The target is a bacterial riboflavin kinase.

Target sequence: MQTVTGIITPHRGRGTRLGVPTINLPAPADIPDGVYAGYVQHQSNRYPAAVFVGAAITFGEQDRQIEAHIIDQTITLTGAVTIDLIKCIRPNQRFPNSEQLQQQMQSDIRVIKQCLQELSQNN

Starting nanobody, numbered sequentially along the chain: EVQLVESGGGQVETGGSLRLSCQASGSLFIFYAMAWFRQRPGKEREFVATIIPISDITTYGSSVKGRFTISRDNAKSTVYLQMNSLKPEDTAVYYCYAERRSDESWGQGTQVTVSS

The predicted pose of the binder on its target:
């Protein structure tokens, strides 16, 4: 139900750009932290996405970021994008170790895919 | 910042197989695109294979497609390169590569030598 718009500029990498379908934007203050099922809109296309909202790990500073991963695509987007946050599947959580965090995120991705599949089938 | 350590390199005969591993340290491995590059003697570093985050879609360089397989184990923060039907032309230093946002990391490389 909430949307975030931003501009993605190309990065000239020193290595190869791998067609990674990931978008990072600053998170507006009015969007709660959490893990969301969502979409990325670019030009006339709308892509299912896993959307993570929360603090980025930076040196001595925490900036809130939106990190959207387009599902089942190998495209790199540039220019104007819009991220639709459709459903928060859970709030952010603390984990005792990196393994448990990664296991939860793998589960999150499965839940997001099922959520978006069910929403598209009920339309 | 992710740190990468490759292993599994060595010497093998033509037609043989090797499996390379790359152990990542740091957090949020699941969000990194992982790749293998190689540098053959006297050549520029070239792309071998990649596996993107989340969807795990794989892409291969034309010279290795059908012979090499990239995979990842997110629970172990590890990416693998299974190399089959090895040829002398596959002799190279193989580098693990990770990318997320503007964060790029390279391993130190592991030598693979394929003898006639």
């Amino acid at each position: 139900m909430q949307t975030v718009t931003g501009i993605i500029t190309p990065h000239r990498g020193r290595g190869t750009r791998l067609g990674v379908p990931t978008i990072n934007l600053p998170a507006p203050a009015d969007i709660p932290d959490g893990v969301y099922a969502g979409y990325v809109q670019h030009q006339s296309n709308r892509y299912p996405a896993a959307v993570f909202v929360g603090a980025a790990i930076t040196f001595g500073e925490q900036d809130r970021q939106i990190e959207a991963h387009i599902i089942d695509q190998t495209i790199t987007l540039t220019g104007a994008v819009t991220i639709d946050l459709i459903k928060c599947i859970r709030p952010n959580q603390r984990f005792p170790n990196s393994e448990q965090l990664q296991q939860q995120m793998q589960s999150d991705i499965r839940v997001i895919k099922q959520c978006l599949q069910e929403l598209s089938q009920n339309n | 910042e992710v740190q990468l350590v490759e292993s599994g390199g060595g010497q093998v005969e033509t037609g043989g197989s090797l499996r390379l591993s790359c152990q990542a340290s740091g957090s949020l491995f699941i969000f990194y695109a992982m790749a293998w590059f190689r540098q053959r003697p006297g050549k520029e570093r070239e792309f071998v294979a990649t596996i993107i985050p989340i969807s795990d879609i794989t892409t291969y360089g034309s010279s290795v497609k059908g012979r090499f397989t990239i995979s990842r184990d997110n629970a172990k923060s590890t990416v693998y390169l299974q190399m089959n039907s090895l040829k002398p032309e596959d002799t190279a230093v193989y580098y693990c590569y990770a990318e997320r946002r503007s964060d790029e990391s390279w391993g130190q490389g592991t030598q693979v030598t394929v003898s006639s």

All structures and binding outcomes here come from computed predictions of the interface, not from measurements.

## Step 1: Position 53

Binder Pro53, in CDR2, rests against target Val20. What does p.Pro53Tyr do?

It is predicted to impair binding severely, and no reliable pose emerges. A large aromatic side chain may not fit here, or the loop may need proline's rigidity.

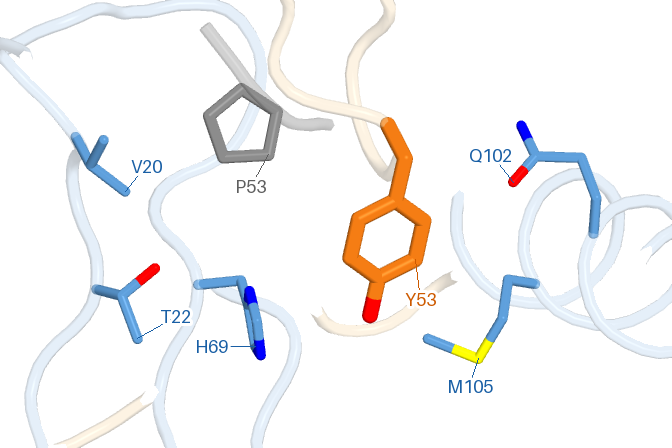
The p.Pro53Tyr site with target Val20, Thr22 and His69; close-ups show old side chains in gray, new ones in orange and target residues in blue. Dashes in these pictures mark polar contacts in a single prediction; a bond that most other predictions lack is treated as absent in the text.

## Step 2: Position 100

Binder Arg100, in CDR3, forms a salt bridge with target Glu67. How does p.Arg100Leu fare?

The predicted effect is strongly negative, and the binder's placement becomes uncertain. Leucine cannot pair with a carboxylate, so the lost charge is the likely cause.

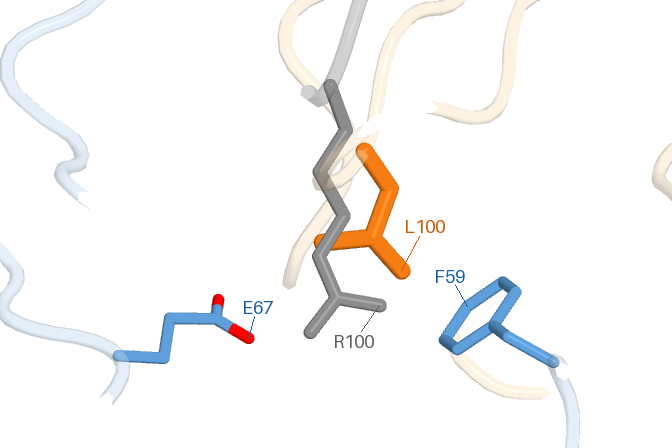
The p.Arg100Leu site with target Phe59 and Glu67.

## Step 3: Positions 30 and 53

Binder Ile30, in CDR1, lies against target Met105, Gln106 and Ile109 on a helix, while binder Pro53 meets target Val20. What follows from p.Ile30Phe with p.Pro53Ser?

The variant underperforms in silico and has no dependable pose. Phenylalanine may crowd the helix, or serine may loosen CDR2.

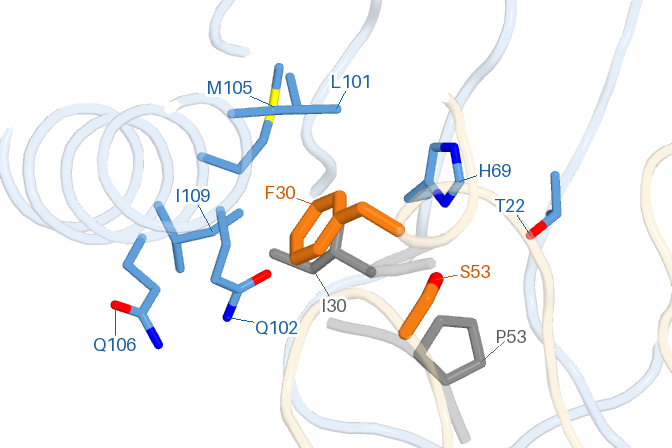
The p.Ile30Phe and p.Pro53Ser sites with target His69, Met105, Gln106 and Ile109.

## Step 4: Positions 31 and 104

Binder Phe31, in CDR1, contacts target Phe52, His69 and Met105. Binder Glu104, in CDR3, only grazes target Arg14. What happens with p.Phe31Gly and p.Glu104Arg?

By the model, this design is far less likely to bind, and its pose is unresolved. Glycine removes a whole ring from a largely nonpolar patch, the likelier cause, though a positive charge near target Arg14 could contribute.

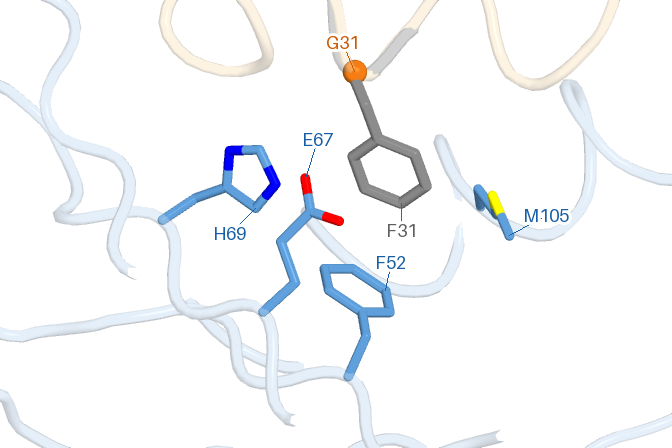
The p.Phe31Gly variant laid onto the template's pose, with target Phe52, His69 and Met105.

## Step 5: Positions 29 and 55

Binder Phe29, in CDR1, brushes target Gln102. Binder Ser55, in CDR2, hydrogen-bonds to the backbone and side chain of target Asp72. What do p.Phe29Gln and p.Ser55Thr bring?

Together they are predicted to impair binding greatly, leaving no trustworthy pose. Threonine keeps the hydroxyl, but its extra methyl may hinder the approach to Asp72. Alternatively, Phe29 may help shape its own loop.

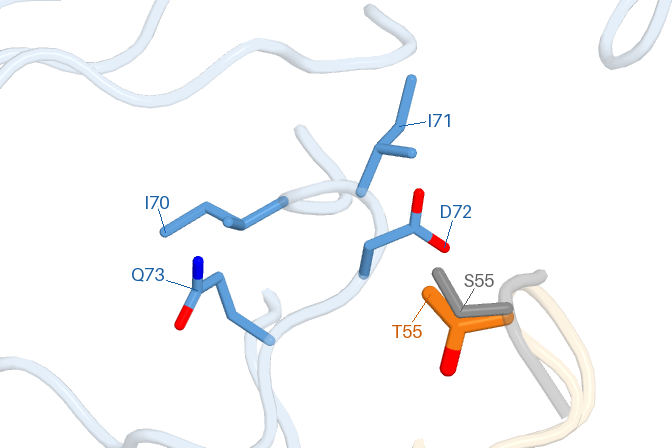
The p.Ser55Thr variant laid onto the template's pose, with target Ile71, Asp72 and Gln73.

## Step 6: Positions 30 and 52

Binder Ile30 sits on the target's Met105 helix, and binder Ile52, in CDR2, touches target Pro21 and Thr74. What is the effect of p.Ile30Tyr with p.Ile52Tyr?

The pair underperforms badly in silico, with no settled pose. Either ring could be too bulky for a space that suits isoleucine.

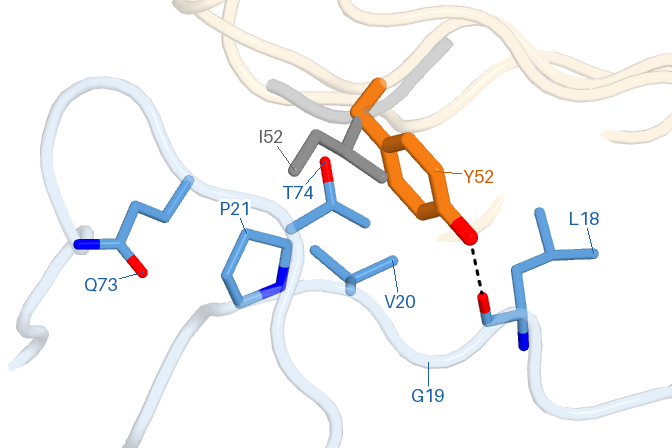
The p.Ile52Tyr site with target Val20, Pro21 and Thr74.

## Step 7: Position 101

Binder Arg101, in CDR3, lies against target Asn24 and forms a salt bridge with target Glu67. What does p.Arg101Gly do?

It is predicted to improve binding, and this design becomes the template. Gly101 hardly reaches Asn24, but contacts change elsewhere. Binder Phe47, Asn74 and Ala75 now meet target Leu18, Gln102 and Glu99, respectively. Binder Ile30 loses target Gln106 and Ile109, and binder Ser77 loses its hydrogen bond to Gln102.

With binder Arg100 available to pair with Glu67, a second arginine may be dispensable, and glycine may let the binder settle more comfortably.

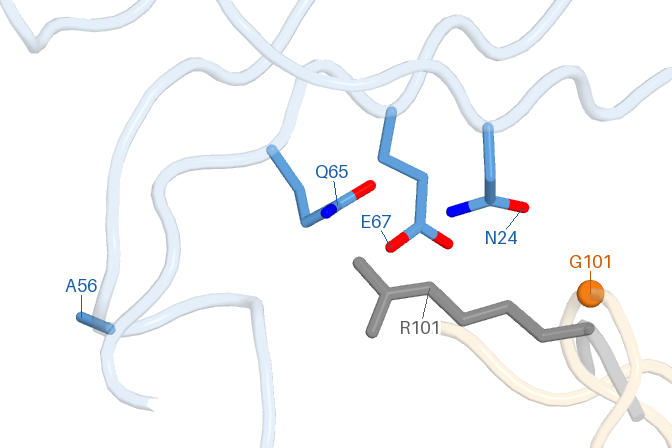
The p.Arg101Gly site with target Asn24 and Glu67.

## Step 8: Positions 31 and 57

Binder Phe31 contacts target Phe52, His69 and Met105, while binder Ile57, in CDR2, lies along target Asp72, Gln73 and Thr74. How do p.Phe31Leu and p.Ile57Leu fare?

The predicted effect is positive, and both join the template. Each leucine keeps its predecessor's partners. Binder Leu28 gains contact with target Leu101, binder Tyr97 reaches target Arg17, and binder Glu99 hydrogen-bonds to the backbone of target Thr16. The new contacts of binder Asn74 and Ala75 disappear. Similar chemistry in a different shape may fit better, but neither substitution can be credited alone.

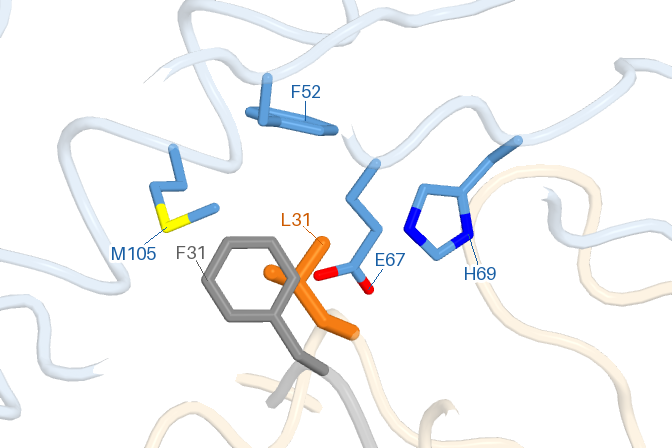
The p.Phe31Leu site with target Phe52, His69 and Met105.

## Step 9: Positions 29 and 31

Binder Phe29 now hydrogen-bonds through its backbone to target Gln102, and binder Leu31 covers target Phe52, His69 and Met105. What comes of p.Phe29Asn with p.Leu31His?

The model makes binding much less likely and cannot place the binder reliably. Histidine may be too polar for that patch, and losing Phe29 may disturb CDR1.

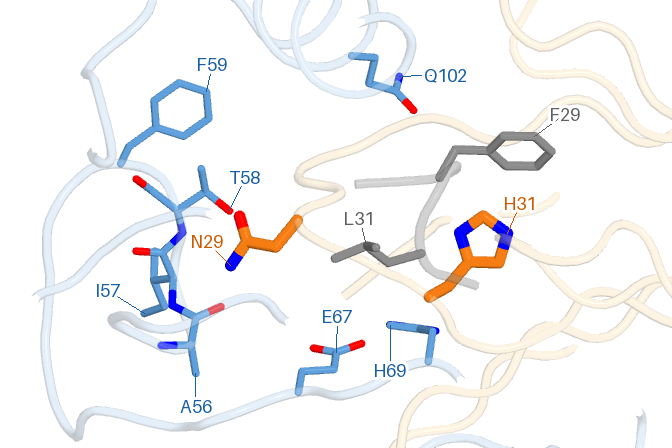
The p.Leu31His and p.Phe29Asn variant laid onto the template's pose, with target Glu67, His69 and Gln102.

## Step 10: Positions 31 and 57

Binder Leu31 occupies the patch around target Phe52, and binder Leu57 follows target Asp72 to Thr74. What about p.Leu31Ser with p.Leu57Glu?

The predicted effect is sharply negative, and no convincing pose is found. Serine probably leaves the patch uncovered, while glutamate may be repelled by Asp72.

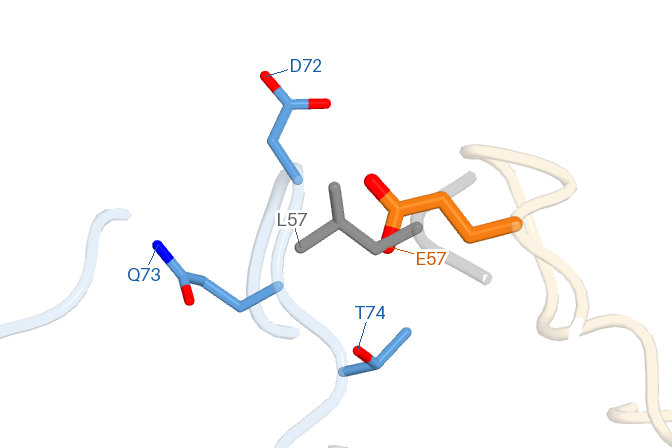
The p.Leu57Glu site with target Asp72, Gln73 and Thr74.

## Step 11: Positions 28 and 99

Binder Leu28, in CDR1, touches target Leu101 and Met105. Binder Glu99, in CDR3, lies along the target's Gly15 to Leu18 loop, hydrogen-bonding to the backbone of Thr16, Arg17 and Leu18. What do p.Leu28Met and p.Glu99Thr do?

They are predicted to impair binding heavily, and the pose is left in doubt. A carboxylate suits a run of backbone NH groups, and the shorter, neutral threonine probably cannot replace it. Methionine may share the blame.

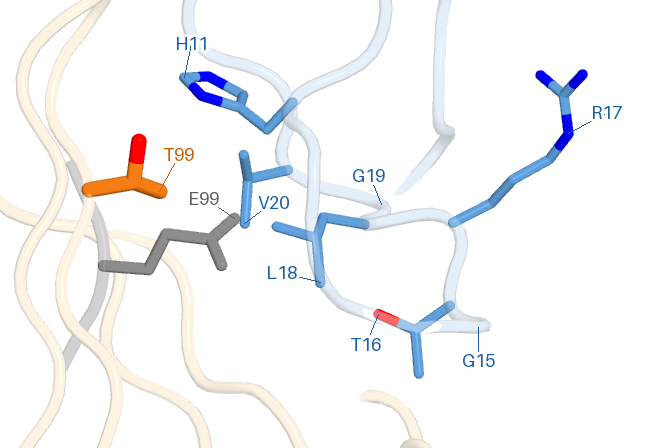
The p.Glu99Thr site with target Gly15, Thr16, Arg17 and Leu18.

## Step 12: Positions 28 and 31

Binder Leu28 and Leu31 both touch target Met105, the first also meeting Leu101 and the second Phe52 and His69. How does p.Leu28Ile with p.Leu31Arg compare?

In silico, it underperforms the template by a wide margin. Ile28 keeps Leu101 but loses Met105. Arg31 retains the old partners and adds a salt bridge to target Glu67, while binder Phe37 gains target Arg17. The cost of putting a charge in a nonpolar patch may outweigh the new bridge, and the reduced packing at 28 may matter too.

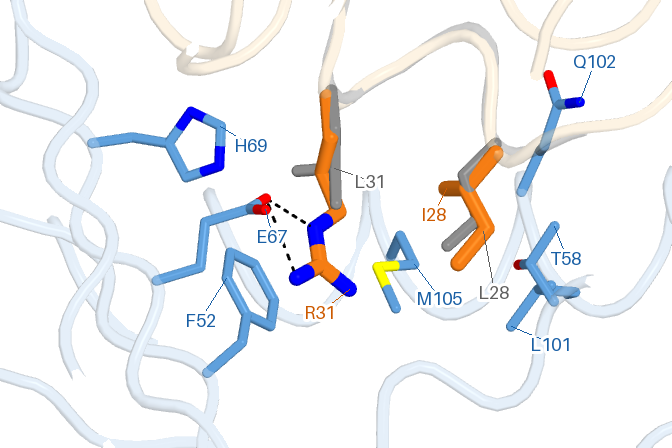
The p.Leu31Arg and p.Leu28Ile sites with target Phe52, Glu67, Leu101 and Met105.

## Step 13: Positions 33 and 97

Binder Ala33, in CDR1, touches target Val20, and binder Tyr97, in CDR3, rests on target Arg17 and Leu18. What follows from p.Ala33Phe with p.Tyr97Phe?

This design is less likely to bind, by the model. Phe33 reaches both Leu18 and Val20, but Phe97 only skims target Arg14, and binder Ala35 loses Leu18. Binder Glu99 gains a hydrogen bond to target His11 while losing Gly15 and its bond to Thr16. The added bulk or the missing hydroxyl may unseat this target loop.

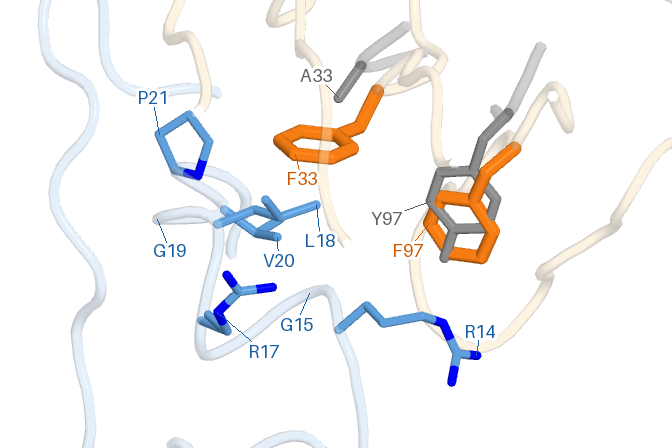
The p.Ala33Phe and p.Tyr97Phe sites with target Arg14, Arg17, Leu18 and Val20.

## Step 14: Position 55

Binder Ser55 hydrogen-bonds to the backbone of target Asp72. What does p.Ser55Val do on its own?

The predicted effect is large and negative. Val55 touches target Ile71 and Asp72 but cannot make serine's hydrogen bond. Binder Pro53 loses target His69, while binder Phe29 gains packing against target Gln102. Considered with the threonine in step 5, this suggests the site needs an unbranched side chain as well as a hydroxyl.

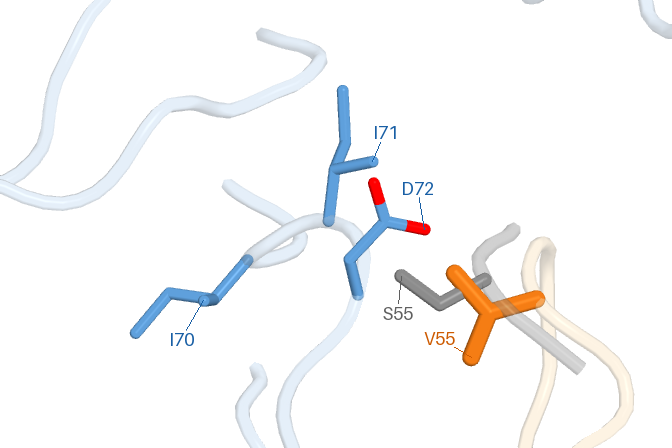
The p.Ser55Val site with target Ile70, Ile71 and Asp72.

## Step 15: Positions 28 and 29

Binder Leu28 contacts target Leu101 and Met105, and the backbone of binder Phe29 bonds to target Gln102. What happens with p.Leu28Met and p.Phe29Ile?

The combination is predicted to impair binding. The pose shifts, with Met28 moving to target Asn97 and Ser98 and Ile29 making no lasting contact. Binder Ile30, Ile54 and Asn74 pick up target Leu101, Met105 and Gln102, respectively. However, binder Leu31 loses target Phe52 and His69, and binder Tyr97 loses target Arg17. Positions 28 and 29 may together hold CDR1 in register.

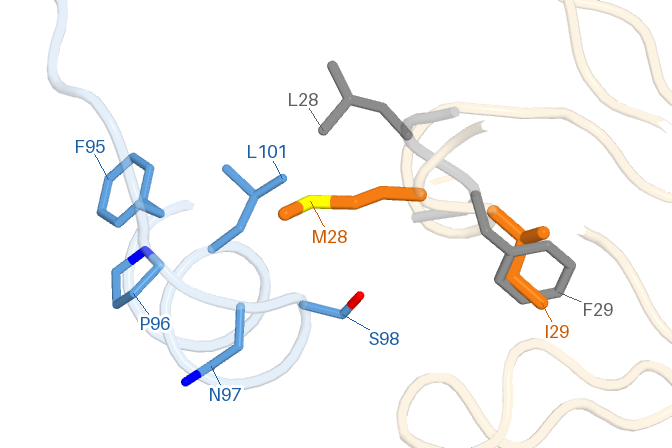
The p.Leu28Met and p.Phe29Ile sites with target Asn97, Ser98 and Leu101, the old binder laid onto the new pose.

## Step 16: Positions 28 and 57

Binder Leu28 sits on target Leu101 and Met105, and binder Leu57 spans target Asp72 to Thr74. What is the effect of p.Leu28Phe with p.Leu57His?

Predicted binding is essentially unchanged, so the template stays. Phe28 keeps both partners, whereas His57 retains only Thr74. Binder Pro53 gains target Val20, and binder Glu99 loses its bond to target Thr16. There seems to be room for a ring at 28, though opposing effects could be cancelling.

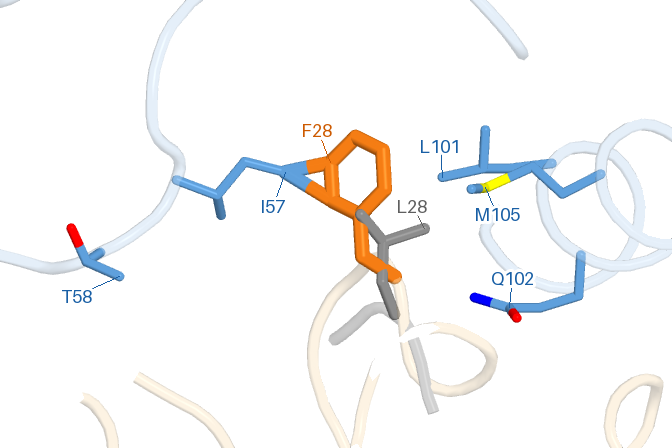
The p.Leu28Phe site with target Leu101, Gln102 and Met105.

## Step 17: Positions 28 and 54

Binder Leu28 touches target Leu101 and Met105, while binder Ile54, in CDR2, meets target Phe52, His69 and Ile109. How do p.Leu28Tyr and p.Ile54Val fare?

The variant outperforms in silico and becomes the template. Tyr28 keeps both partners, also touches target Ala55 and hydrogen-bonds to its backbone. Val54 gives up Phe52 but holds His69 and Ile109, and binder Asn74 gains target Gln106. Tyrosine's hydroxyl may supply an anchor that phenylalanine lacks, or valine may relieve crowding; neither is tested alone.

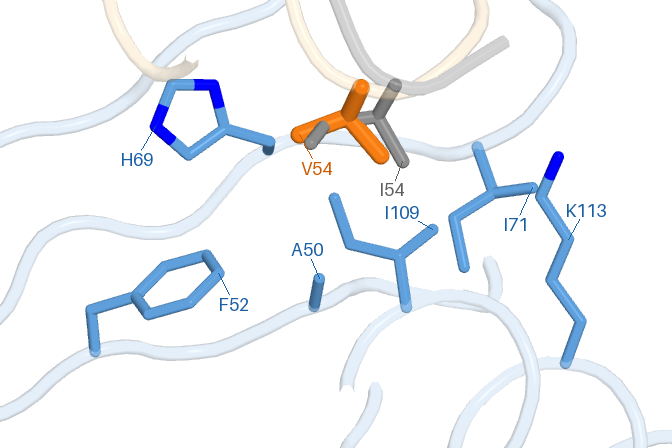
The p.Ile54Val site with target Phe52, His69 and Ile109.

## What the target favors

The best design overall comes from step 17 and carries p.Leu28Tyr, p.Phe31Leu, p.Ile54Val, p.Ile57Leu and p.Arg101Gly. It is predicted to bind far better than the starting nanobody, with moderate confidence in the modelled interface.

Final sequence: EVQLVESGGGQVETGGSLRLSCQASGSYFILYAMAWFRQRPGKEREFVATIIPVSDLTTYGSSVKGRFTISRDNAKSTVYLQMNSLKPEDTAVYYCYAERGSDESWGQGTQVTVSS

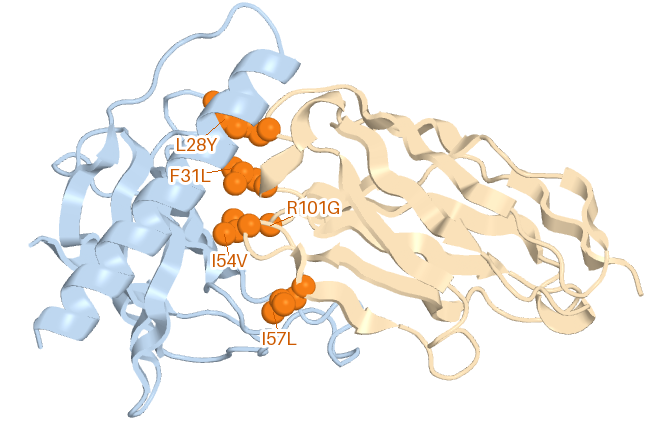
The final complex, with the target in pale blue, the binder in pale orange and side chains that differ from the start as orange spheres.

The predictions favor nonpolar cover for target Phe52, His69, Leu101, Met105 and Ile109, supplied by binder Tyr28, Ile30, Leu31, Pro53 and Val54. Position 28 accepts a ring, and tyrosine there also reaches the target's backbone. On the target's Arg17 to Pro21 loop, they favor keeping the small binder Ala33 and Ala35, the aliphatic Ile52 and the aromatic Phe37, Phe47 and Tyr97. Binder Leu57 suits target Asp72 to Thr74.

The favored polar anchors are binder Arg100, paired with target Glu67, and binder Ser55, bonded to the backbone of target Asp72. Binder Glu99 also seems worth keeping, although the final model shows it only packing against target Leu18. At binder position 101, glycine is preferred to arginine, despite the lost salt bridge.

Single substitutions argue against tyrosine at binder position 53, valine at 55 and leucine at 100. Paired ones, less conclusively, argue against glycine or polar residues at 31, rings at 30, 33 and 52, methionine or isoleucine at 28, a negative charge at 57 and replacing Phe29.